# Fitting a nanobody to a helix and loop of a pentapeptide repeat protein

The site on this pentapeptide repeat-containing protein from Prochlorothrix hollandica poses a problem of mixed chemistry. A helical stretch sets greasy side chains among charges of both signs, then gives way to a loop. A binder has to cover the hydrocarbon without stranding a charge away from water or a partner.

Target sequence: MRFEPVPAEAIRNLSILKAERACVDCNLRNISLKRANFSGVNLEGSNLQTANLAEAVFDNANLSGTNLKYSYLKQISLETSQLVNADLTQANLYEANLKGADLSYATLRSTNLNKANLRDANLTGADLSMTYLRDANLINANLSGVKLCNTVLPDGKVSYEGC

Starting nanobody: QVQLQESGGGLVQAGGSLRLSCAASGSTLRLVGMDWDRQAPGKQRELVATIATTGFIIYADSVKGRFTISRDNAKNTVYLQMNSLKPEDTAVYYCNAKYKIGRGRYTSYWGQGTQVTVSS

Co-folded model of the target and the binder:
Amino acid sequence: MRFEPVPAEAIRNLSILKAERACVDCNLRNISLKRANFSGVNLEGSNLQTANLAEAVFDNANLSGTNLKYSYLKQISLETSQLVNADLTQANLYEANLKGADLSYATLRSTNLNKANLRDANLTGADLSMTYLRDANLINANLSGVKLCNTVLPDGKVSYEGC
Amino acid sequence: QVQLQESGGGLVQAGGSLRLSCAASGSTLRLVGMDWDRQAPGKQRELVATIATTGFIIYADSVKGRFTISRDNAKNTVYLQMNSLKPEDTAVYYCNAKYKIGRGRYTSYWGQGTQVTVSS
């Protein structure tokens, strides 16, 4: 299996992120923060493509406008985080805690959200096309304007709404 | 204008030691971190070590246990103590200084490099 190395600039930015708890528009591709606690960090606009954040805590973090494509987010905690306009295309959010998170206008195409907790989440205008939501908790989630084309709903049925 | 003054390079036999230093000057902005990179002939530039002003450090796996990065905050100076040097450590070593320019925003300046040559 081919593995791309972590870019040197991403390692430098990770050092700064750990020290300053903020890195706006930073290249953080391929970094690993598995199981780390980064509650409240500001990563607005940063590139986290293919990053491994599994089991990390990012509660109350600002991840608005981030590139999270192809990231490994299994069991991440993103409670009350900001993910406005984030790109989560093909991310793995299996069993993620997104309670109260703001995912408005996020791209969640082909994202694995099975068993995720989205209670009280804001999904206004999000693109959930081809997303997997089996057994996800959507109680009190705001689904205004969402796209559900080919989306696996919490009960396992497939929606074709917005196709 | 930010200036980075690297020193301490030279020729050393395998098993020997060198100490690099790099002093950053010329900015009123807050220095948040300093790094050492290296580039060997025919190879891509690689990170050697980074140190944040808070003291947080990351080393490349190839130098762990042999190199020590440290800093003097009062002088905005970073050091790289290189012990147990191997011929594969031969490279130009570059200093970087990273400054805060806004909330969560940083800019970097690079030195001109200092040659380290390790003979077998």
């Amino acid at each position: 299996m081919r593995f791309e190395p972590v870019p040197a600039e991403a390692i430098r930015n990770l050092s700064i992120l750990k020290a300053e708890r903020a890195c706006v528009d930073c290249n953080l591709r391929n970094i690993s923060l598995k199981r780390a606690n980064f509650s409240g960090v500001n990563l607005e606009g940063s590139n986290l493509q293919t990053a491994n954040l599994a089991e990390a805590v990012f509660d109350n973090a600002n991840l608005s406008g981030t590139n999270l494509k192809y990231s490994y987010l299994k069991q991440i905690s993103l409670e009350t985080s900001q993910l406005v306009n984030a790109d989560l295309t093909q991310a793995n959010l299996y069993e993620a805690n997104l309670k109260g998170a703001d995912l408005s206008y996020a791209t969640l195409r082909s994202t694995n959200l099975n068993k995720a907790n989205l209670r009280d989440a804001n999904l206004t205008g999000a693109d959930l096309s081809m997303t997997y939501l089996r057994d996800a908790n959507l109680i009190n989630a705001n689904l205004s304007g969402v796209k559900l084309c080919n989306t696996v709903l919490p009960d396992g049925k497939v929606s074709y709404e917005g196709c | 204008q930010v200036q980075l003054q690297e020193s301490g390079g030279g020729l050393v036999q395998a098993g020997g030691s060198l100490r690099l230093s790099c002093a950053a000057s010329g900015s009123t902005l807050r220095l948040v971190g300093m790094d050492w990179d290296r580039q060997a002939p025919g190879k891509q530039r690689e990170l050697v070590a980074t140190i944040a002003t808070t003291g947080f450090i990351i080393y490349a796996d190839s130098v762990k246990g042999r190199f020590t990065i440290s800093r003097d905050n009062a002088k905005n100076t970073v050091y790289l103590q290189m012990n147990s040097l191997k011929p594969e450590d031969t490279a130009v070593y570059y200093c970087n200084a990273k400054y805060k320019i806004g909330r969560g925003r940083y800019t970097s300046y690079w030195g001109q490099g200092t040659q380290v040559t390790v003979s077998s």

Numbering runs sequentially along each chain, not by an antibody scheme. Every structure here is computed, and every effect on binding is a prediction from the modelled interface rather than a measurement. Each variant is built on the best design so far, the incumbent, and compared with it.

## G33I

The binder's Gly33, in CDR1, only grazes Ile16 on the target helix. The binder bearing G33I is predicted to stick better than the starting design, and becomes the incumbent.

The new isoleucine lies against the target's Arg12 and Ile16, although the binder's Lys98 loses a hydrogen bond to target Asn13. The branched hydrocarbon probably fills space that glycine leaves empty.

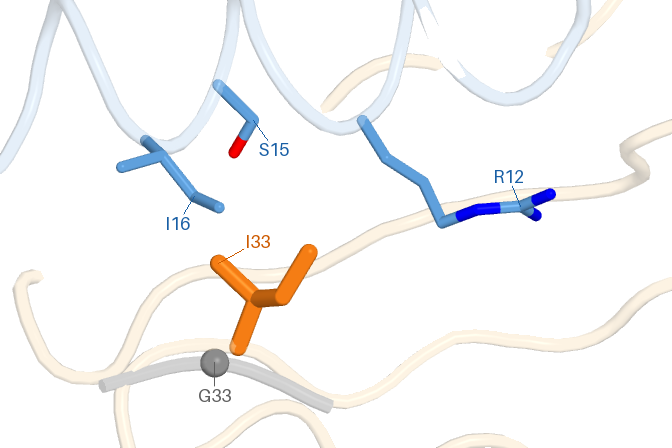
G33I beside target Arg12, Ser15 and Ile16, with the old side chain gray, the new one orange and target residues blue. Each close-up shows one of several predicted models, with close polar atoms joined by dashes; the discussion ignores those that don't recur across predictions.

## F56Y

The binder's Phe56, in CDR2, rests against Ser15 and Lys18 of the target. With F56Y present, the predicted hold stays about the same, so phenylalanine remains.

Tyrosine still leans on Lys18 and adds a hydrogen bond to it, but gives up Ser15. The gain and loss may simply cancel.

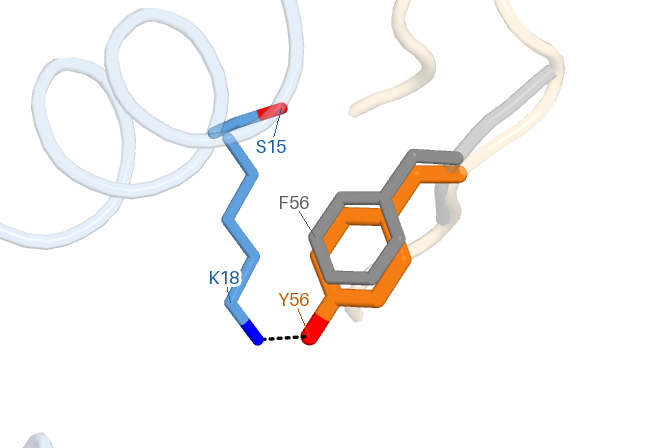
F56Y with target Ser15 and Lys18.

## I33G and R103P

These swaps replace the binder's Ile33, which covers target Arg12 and Ile16, and its CDR3 Arg103, which brushes target Val24 and Asn42. Following both, the target is expected to be bound far worse than by the incumbent.

Gly33 again only skims Ile16, and Pro103 only skims Val24. Undoing the earlier gain presumably costs something, and proline may also constrain the loop, but its share cannot be separated.

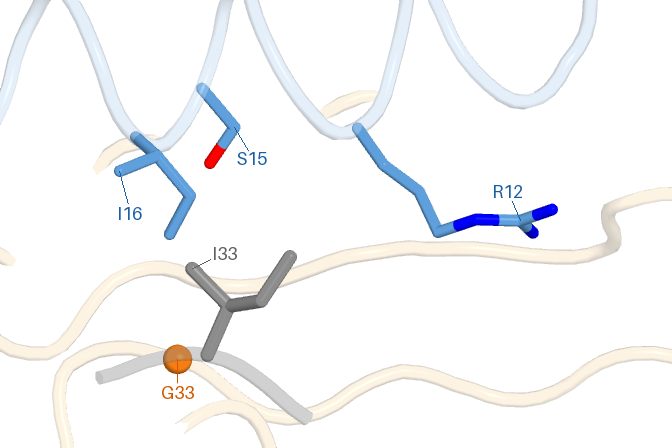
I33G with target Arg12, Ser15 and Ile16.

## R105K

The binder's Arg105, in CDR3, lies along Val24 of the target loop and forms a salt bridge with Asp25. In predicted binding, the R105K variant is severely impaired.

Lysine keeps the Val24 contact but loses the bridge, and the binder's Tyr106 comes away from target Cys23. Positive charge alone seems insufficient: arginine's reach and forked guanidinium probably suit this carboxylate better.

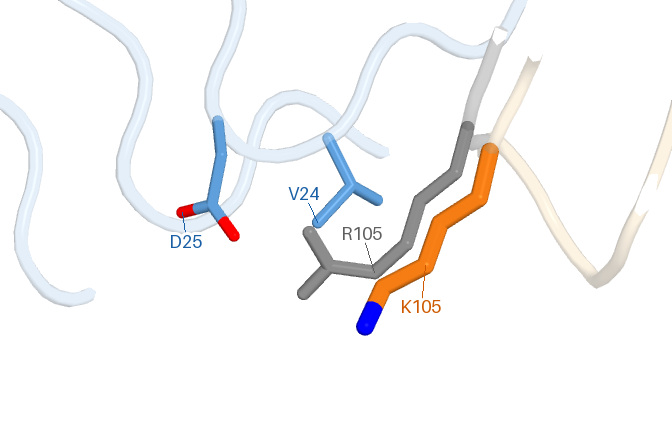
R105K with target Val24 and Asp25.

## G104S and Y106R

Both swaps fall in CDR3. The binder's Gly104 makes a backbone-to-backbone hydrogen bond with target Val24, while its Tyr106 nestles against target Ile16, Glu20 and Cys23 and hydrogen-bonds to the Ala22 backbone. Computed binding is greatly diminished by the pair.

The variant has no reliable docked position, so its contacts cannot be read. Losing a ring that spans helix and loop is a plausible cause, though neither swap is isolated.

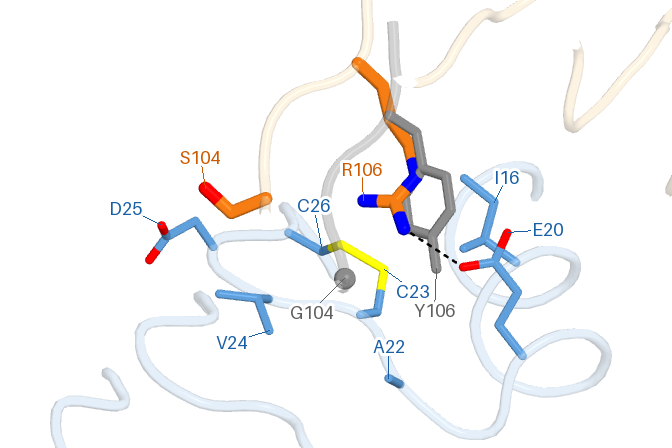
Y106R and G104S with target Ile16, Glu20 and the stretch from Ala22 to Cys26.

## R30W

The binder's Arg30, in CDR1, forms a salt bridge with target Glu20. Judged against the incumbent, the R30W variant's predicted hold is far looser.

The modelled complex no longer settles into a trustworthy arrangement. Tryptophan cannot balance glutamate's charge, so the lost pairing is a likely cause, though the ring's bulk may contribute.

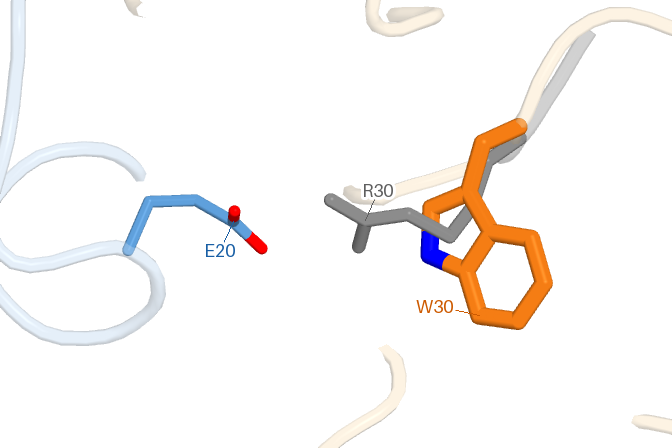
R30W with target Glu20.

## F56Q

This swap removes the binder's Phe56 ring from target Ser15 and Lys18. The binder bearing F56Q is predicted to stick worse than the incumbent.

Glutamine retains only the Lys18 contact. Tyrosine also lets go of Ser15 without a net penalty, so the difference may lie in its flat ring or its hydrogen bond to Lys18, neither of which glutamine supplies here.

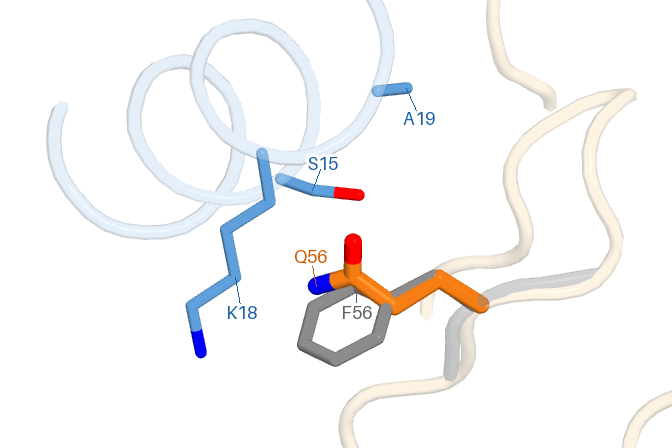
F56Q with target Ser15, Lys18 and Ala19.

## D35S

The binder's Asp35, in CDR1, sits against target Arg12 and forms a salt bridge with it. With D35S present, the hold is expected to tighten, and this variant becomes the incumbent, carrying G33I with it.

Serine still touches Arg12, without the bridge. The binder's framework Asp37 also pairs with that arginine, so a second carboxylate may cost more in shed water and mutual repulsion than it returns.

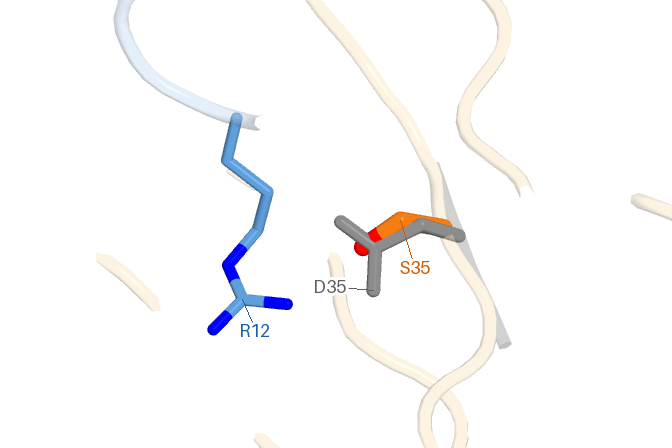
D35S with target Arg12.

## I58L and K98D

The binder's Ile58, in CDR2, contacts target Ile11, Leu14 and Ser15. Its Lys98, in CDR3, now bridges to target Glu9 and lies across Arg12 and Ile16. Following I58L and K98D, the target is predicted to be bound far worse than by the incumbent.

Leu58 only glances off Ile11 and Ser15, and Asp98 keeps just Ile16. The binder's Ile33 gains target Ser15, but its Ser35, Leu47 and Tyr106 lose target Arg12, Ala8 and Cys23, respectively. Leucine's different branching and an acid near Glu9 could each unsettle the fit.

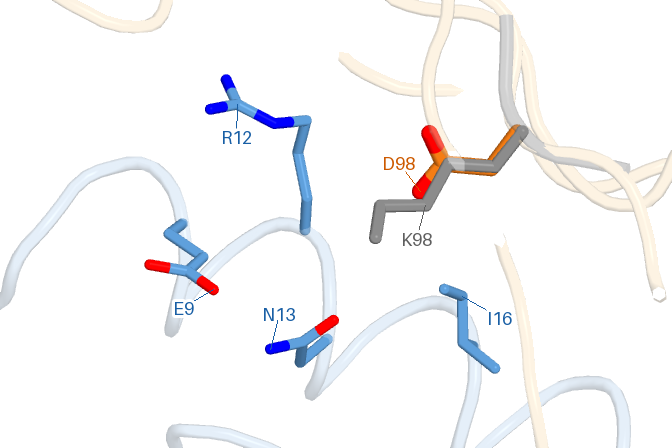
K98D with target Glu9, Arg12, Asn13 and Ile16.

## K100R and Y106G

In CDR3, the binder's Lys100 makes only slight contact with target Glu20, whereas its Tyr106 engages Ile16, Glu20, Ala22 and Cys23. In computed binding, the variant with K100R and Y106G is heavily impaired.

No dependable binding geometry emerges. Stripping away the tyrosine ring looks more disruptive than exchanging one peripheral base for another, but this tyrosine is again changed alongside another residue.

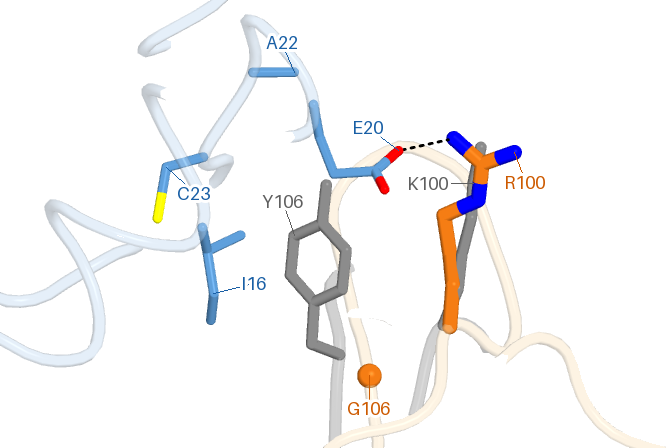
Y106G and K100R with target Ile16, Glu20, Ala22 and Cys23.

## G104Y

This swap puts a large ring on the binder's Gly104, whose backbone bonds to that of target Val24. Predicted binding is diminished by it.

Tyr104 contacts target Ala22 and Val24 and hydrogen-bonds to Asn42, but the backbone bond disappears. The binder's Arg105 also loses target Val24, and its Tyr106 loses Cys23 and the bond to Ala22. The ring seems to win its contacts by displacing its neighbours.

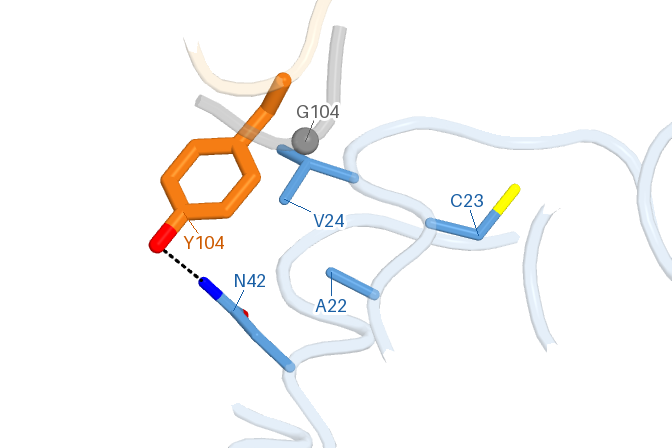
G104Y with target Ala22, Cys23, Val24 and Asn42.

## G104D

The binder's Gly104, with its backbone link to target Val24, now becomes aspartate. Judged against the incumbent, the modelled hold is neither firmer nor looser, and glycine stays.

Asp104 reaches target Ala22, Val24 and Asn42 as tyrosine does, yet preserves the backbone bond, probably because it is smaller. The binder's Tyr106 trades its hydrogen bond to target Ala22 for one to Glu20, and its Ile33 gains target Ser15. These extra contacts bring no evident net benefit.

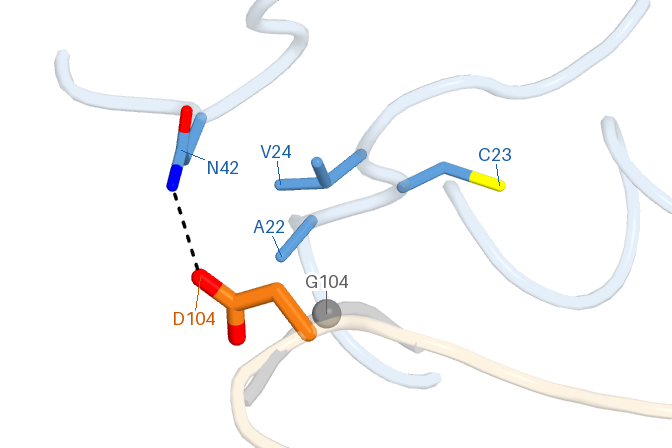
G104D with target Ala22, Cys23, Val24 and Asn42.

## K100S and G104D

Here the binder's Lys100, at the fringe of target Glu20, is replaced together with Gly104, the backbone partner of target Val24. The binder bearing both swaps is predicted to stick better and becomes the incumbent, retaining G33I and D35S.

Ser100 makes no lasting contact with the target, and the other changes match those of G104D alone. Since that swap is neutral by itself, K100S appears to make the difference, either independently or together with the aspartate. The contacts do not explain why.

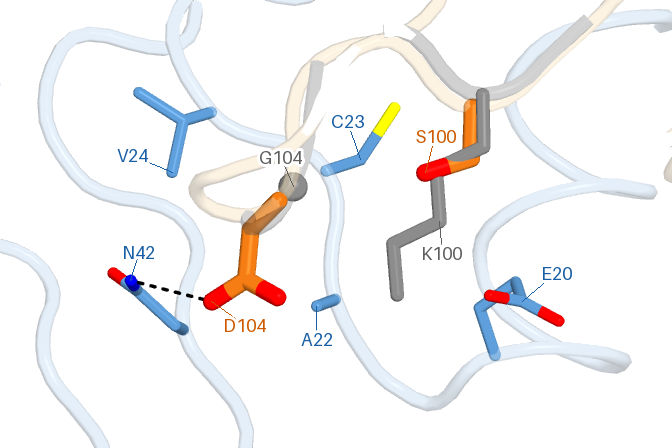
G104D and K100S with target Glu20, Ala22, Cys23, Val24 and Asn42.

## K98Q

In this incumbent, the binder's Lys98 bridges to target Glu9, hydrogen-bonds to Asn13 and lies over Arg12 and Ile16. With K98Q present, the hold is expected to remain much the same, so lysine stays.

Glutamine keeps only Ile16. Lysine's polar contacts apparently add little, perhaps because water competes for them. The lost Glu9 bridge alone is therefore an unlikely explanation for the large drop with I58L and K98D.

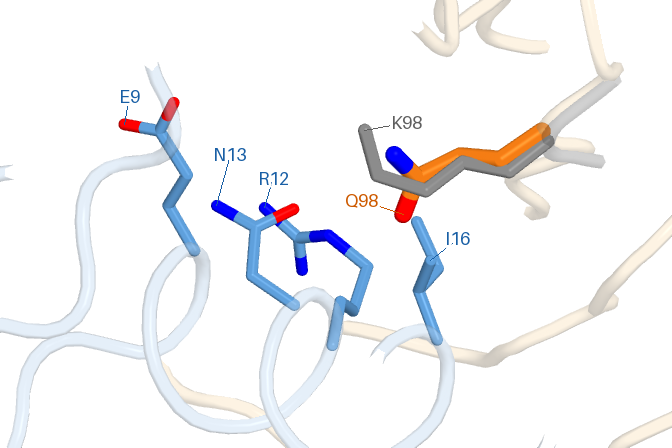
K98Q with target Glu9, Arg12, Asn13 and Ile16.

## R105L

This swap puts hydrocarbon in place of the binder's Arg105, which touches target Val24 and pairs with Asp25. Following R105L, the target is predicted to be bound worse than by the incumbent.

Leucine rests against both residues but cannot form the salt bridge. As with lysine, losing that pairing is the likely cost. The penalty is milder here, though the two swaps are made in different backgrounds.

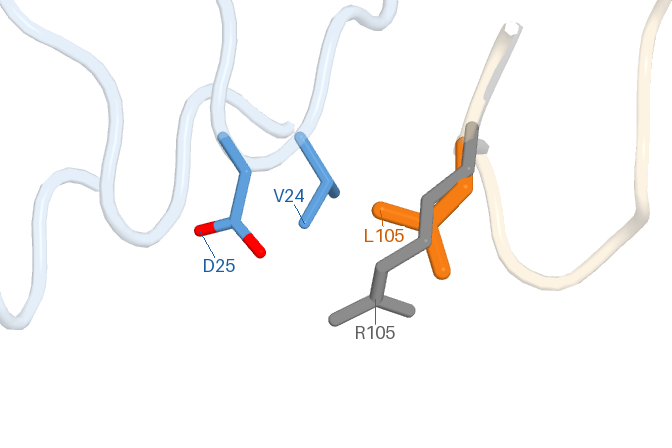
R105L with target Val24 and Asp25.

## N96W and R105K

The binder's Asn96, at the base of CDR3, touches target Arg12, and its Arg105 engages target Val24 and Asp25. In predicted binding, the variant with N96W and R105K is badly impaired.

Its placement on the target is too uncertain to interpret. Tryptophan might crowd Arg12, but R105K alone causes a large drop in an earlier background, so N96W cannot be judged separately.

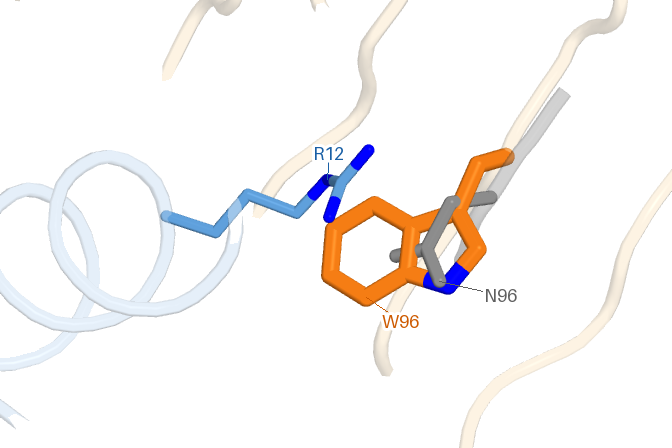
N96W with target Arg12.

## The resulting design

The best design overall carries G33I, D35S, K100S and G104D. It is predicted to bind far better than the starting nanobody, with a confidently modelled interface.

Final nanobody: QVQLQESGGGLVQAGGSLRLSCAASGSTLRLVIMSWDRQAPGKQRELVATIATTGFIIYADSVKGRFTISRDNAKNTVYLQMNSLKPEDTAVYYCNAKYSIGRDRYTSYWGQGTQVTVSS

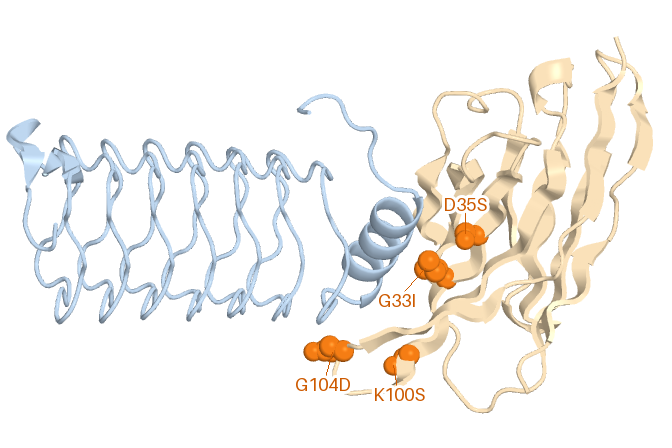
The whole final complex, with the target pale blue, the binder pale orange and side chains that differ from the start as orange spheres.

## What this target wants

Along the helix, the predictions favor close hydrophobic cover: binder Ile33 over target Arg12, Ser15 and Ile16, and an aromatic ring at binder position 56 beside target Lys18. The binder's Leu47 and Ile58 cover target Ile11, though neither is tested alone. Around target Arg12, the preferred arrangement keeps binder Asp37 and has a small, neutral serine at 35.

The charged anchors appear to be binder Arg30 for target Glu20 and binder Arg105 for target Asp25. Binder position 98 accepts lysine or glutamine, and serine is favored at 100, at least alongside Asp104. At the target loop, binder position 104 suits glycine or aspartate, which preserve the backbone bond to Val24. Binder Tyr106 seems worth keeping between helix and loop, although that evidence comes from paired swaps.

The predictions argue against an empty space at binder position 33, an extra acid at 35, glutamine at 56, a bulky ring at 104, and replacing either anchoring arginine, even with lysine at 105.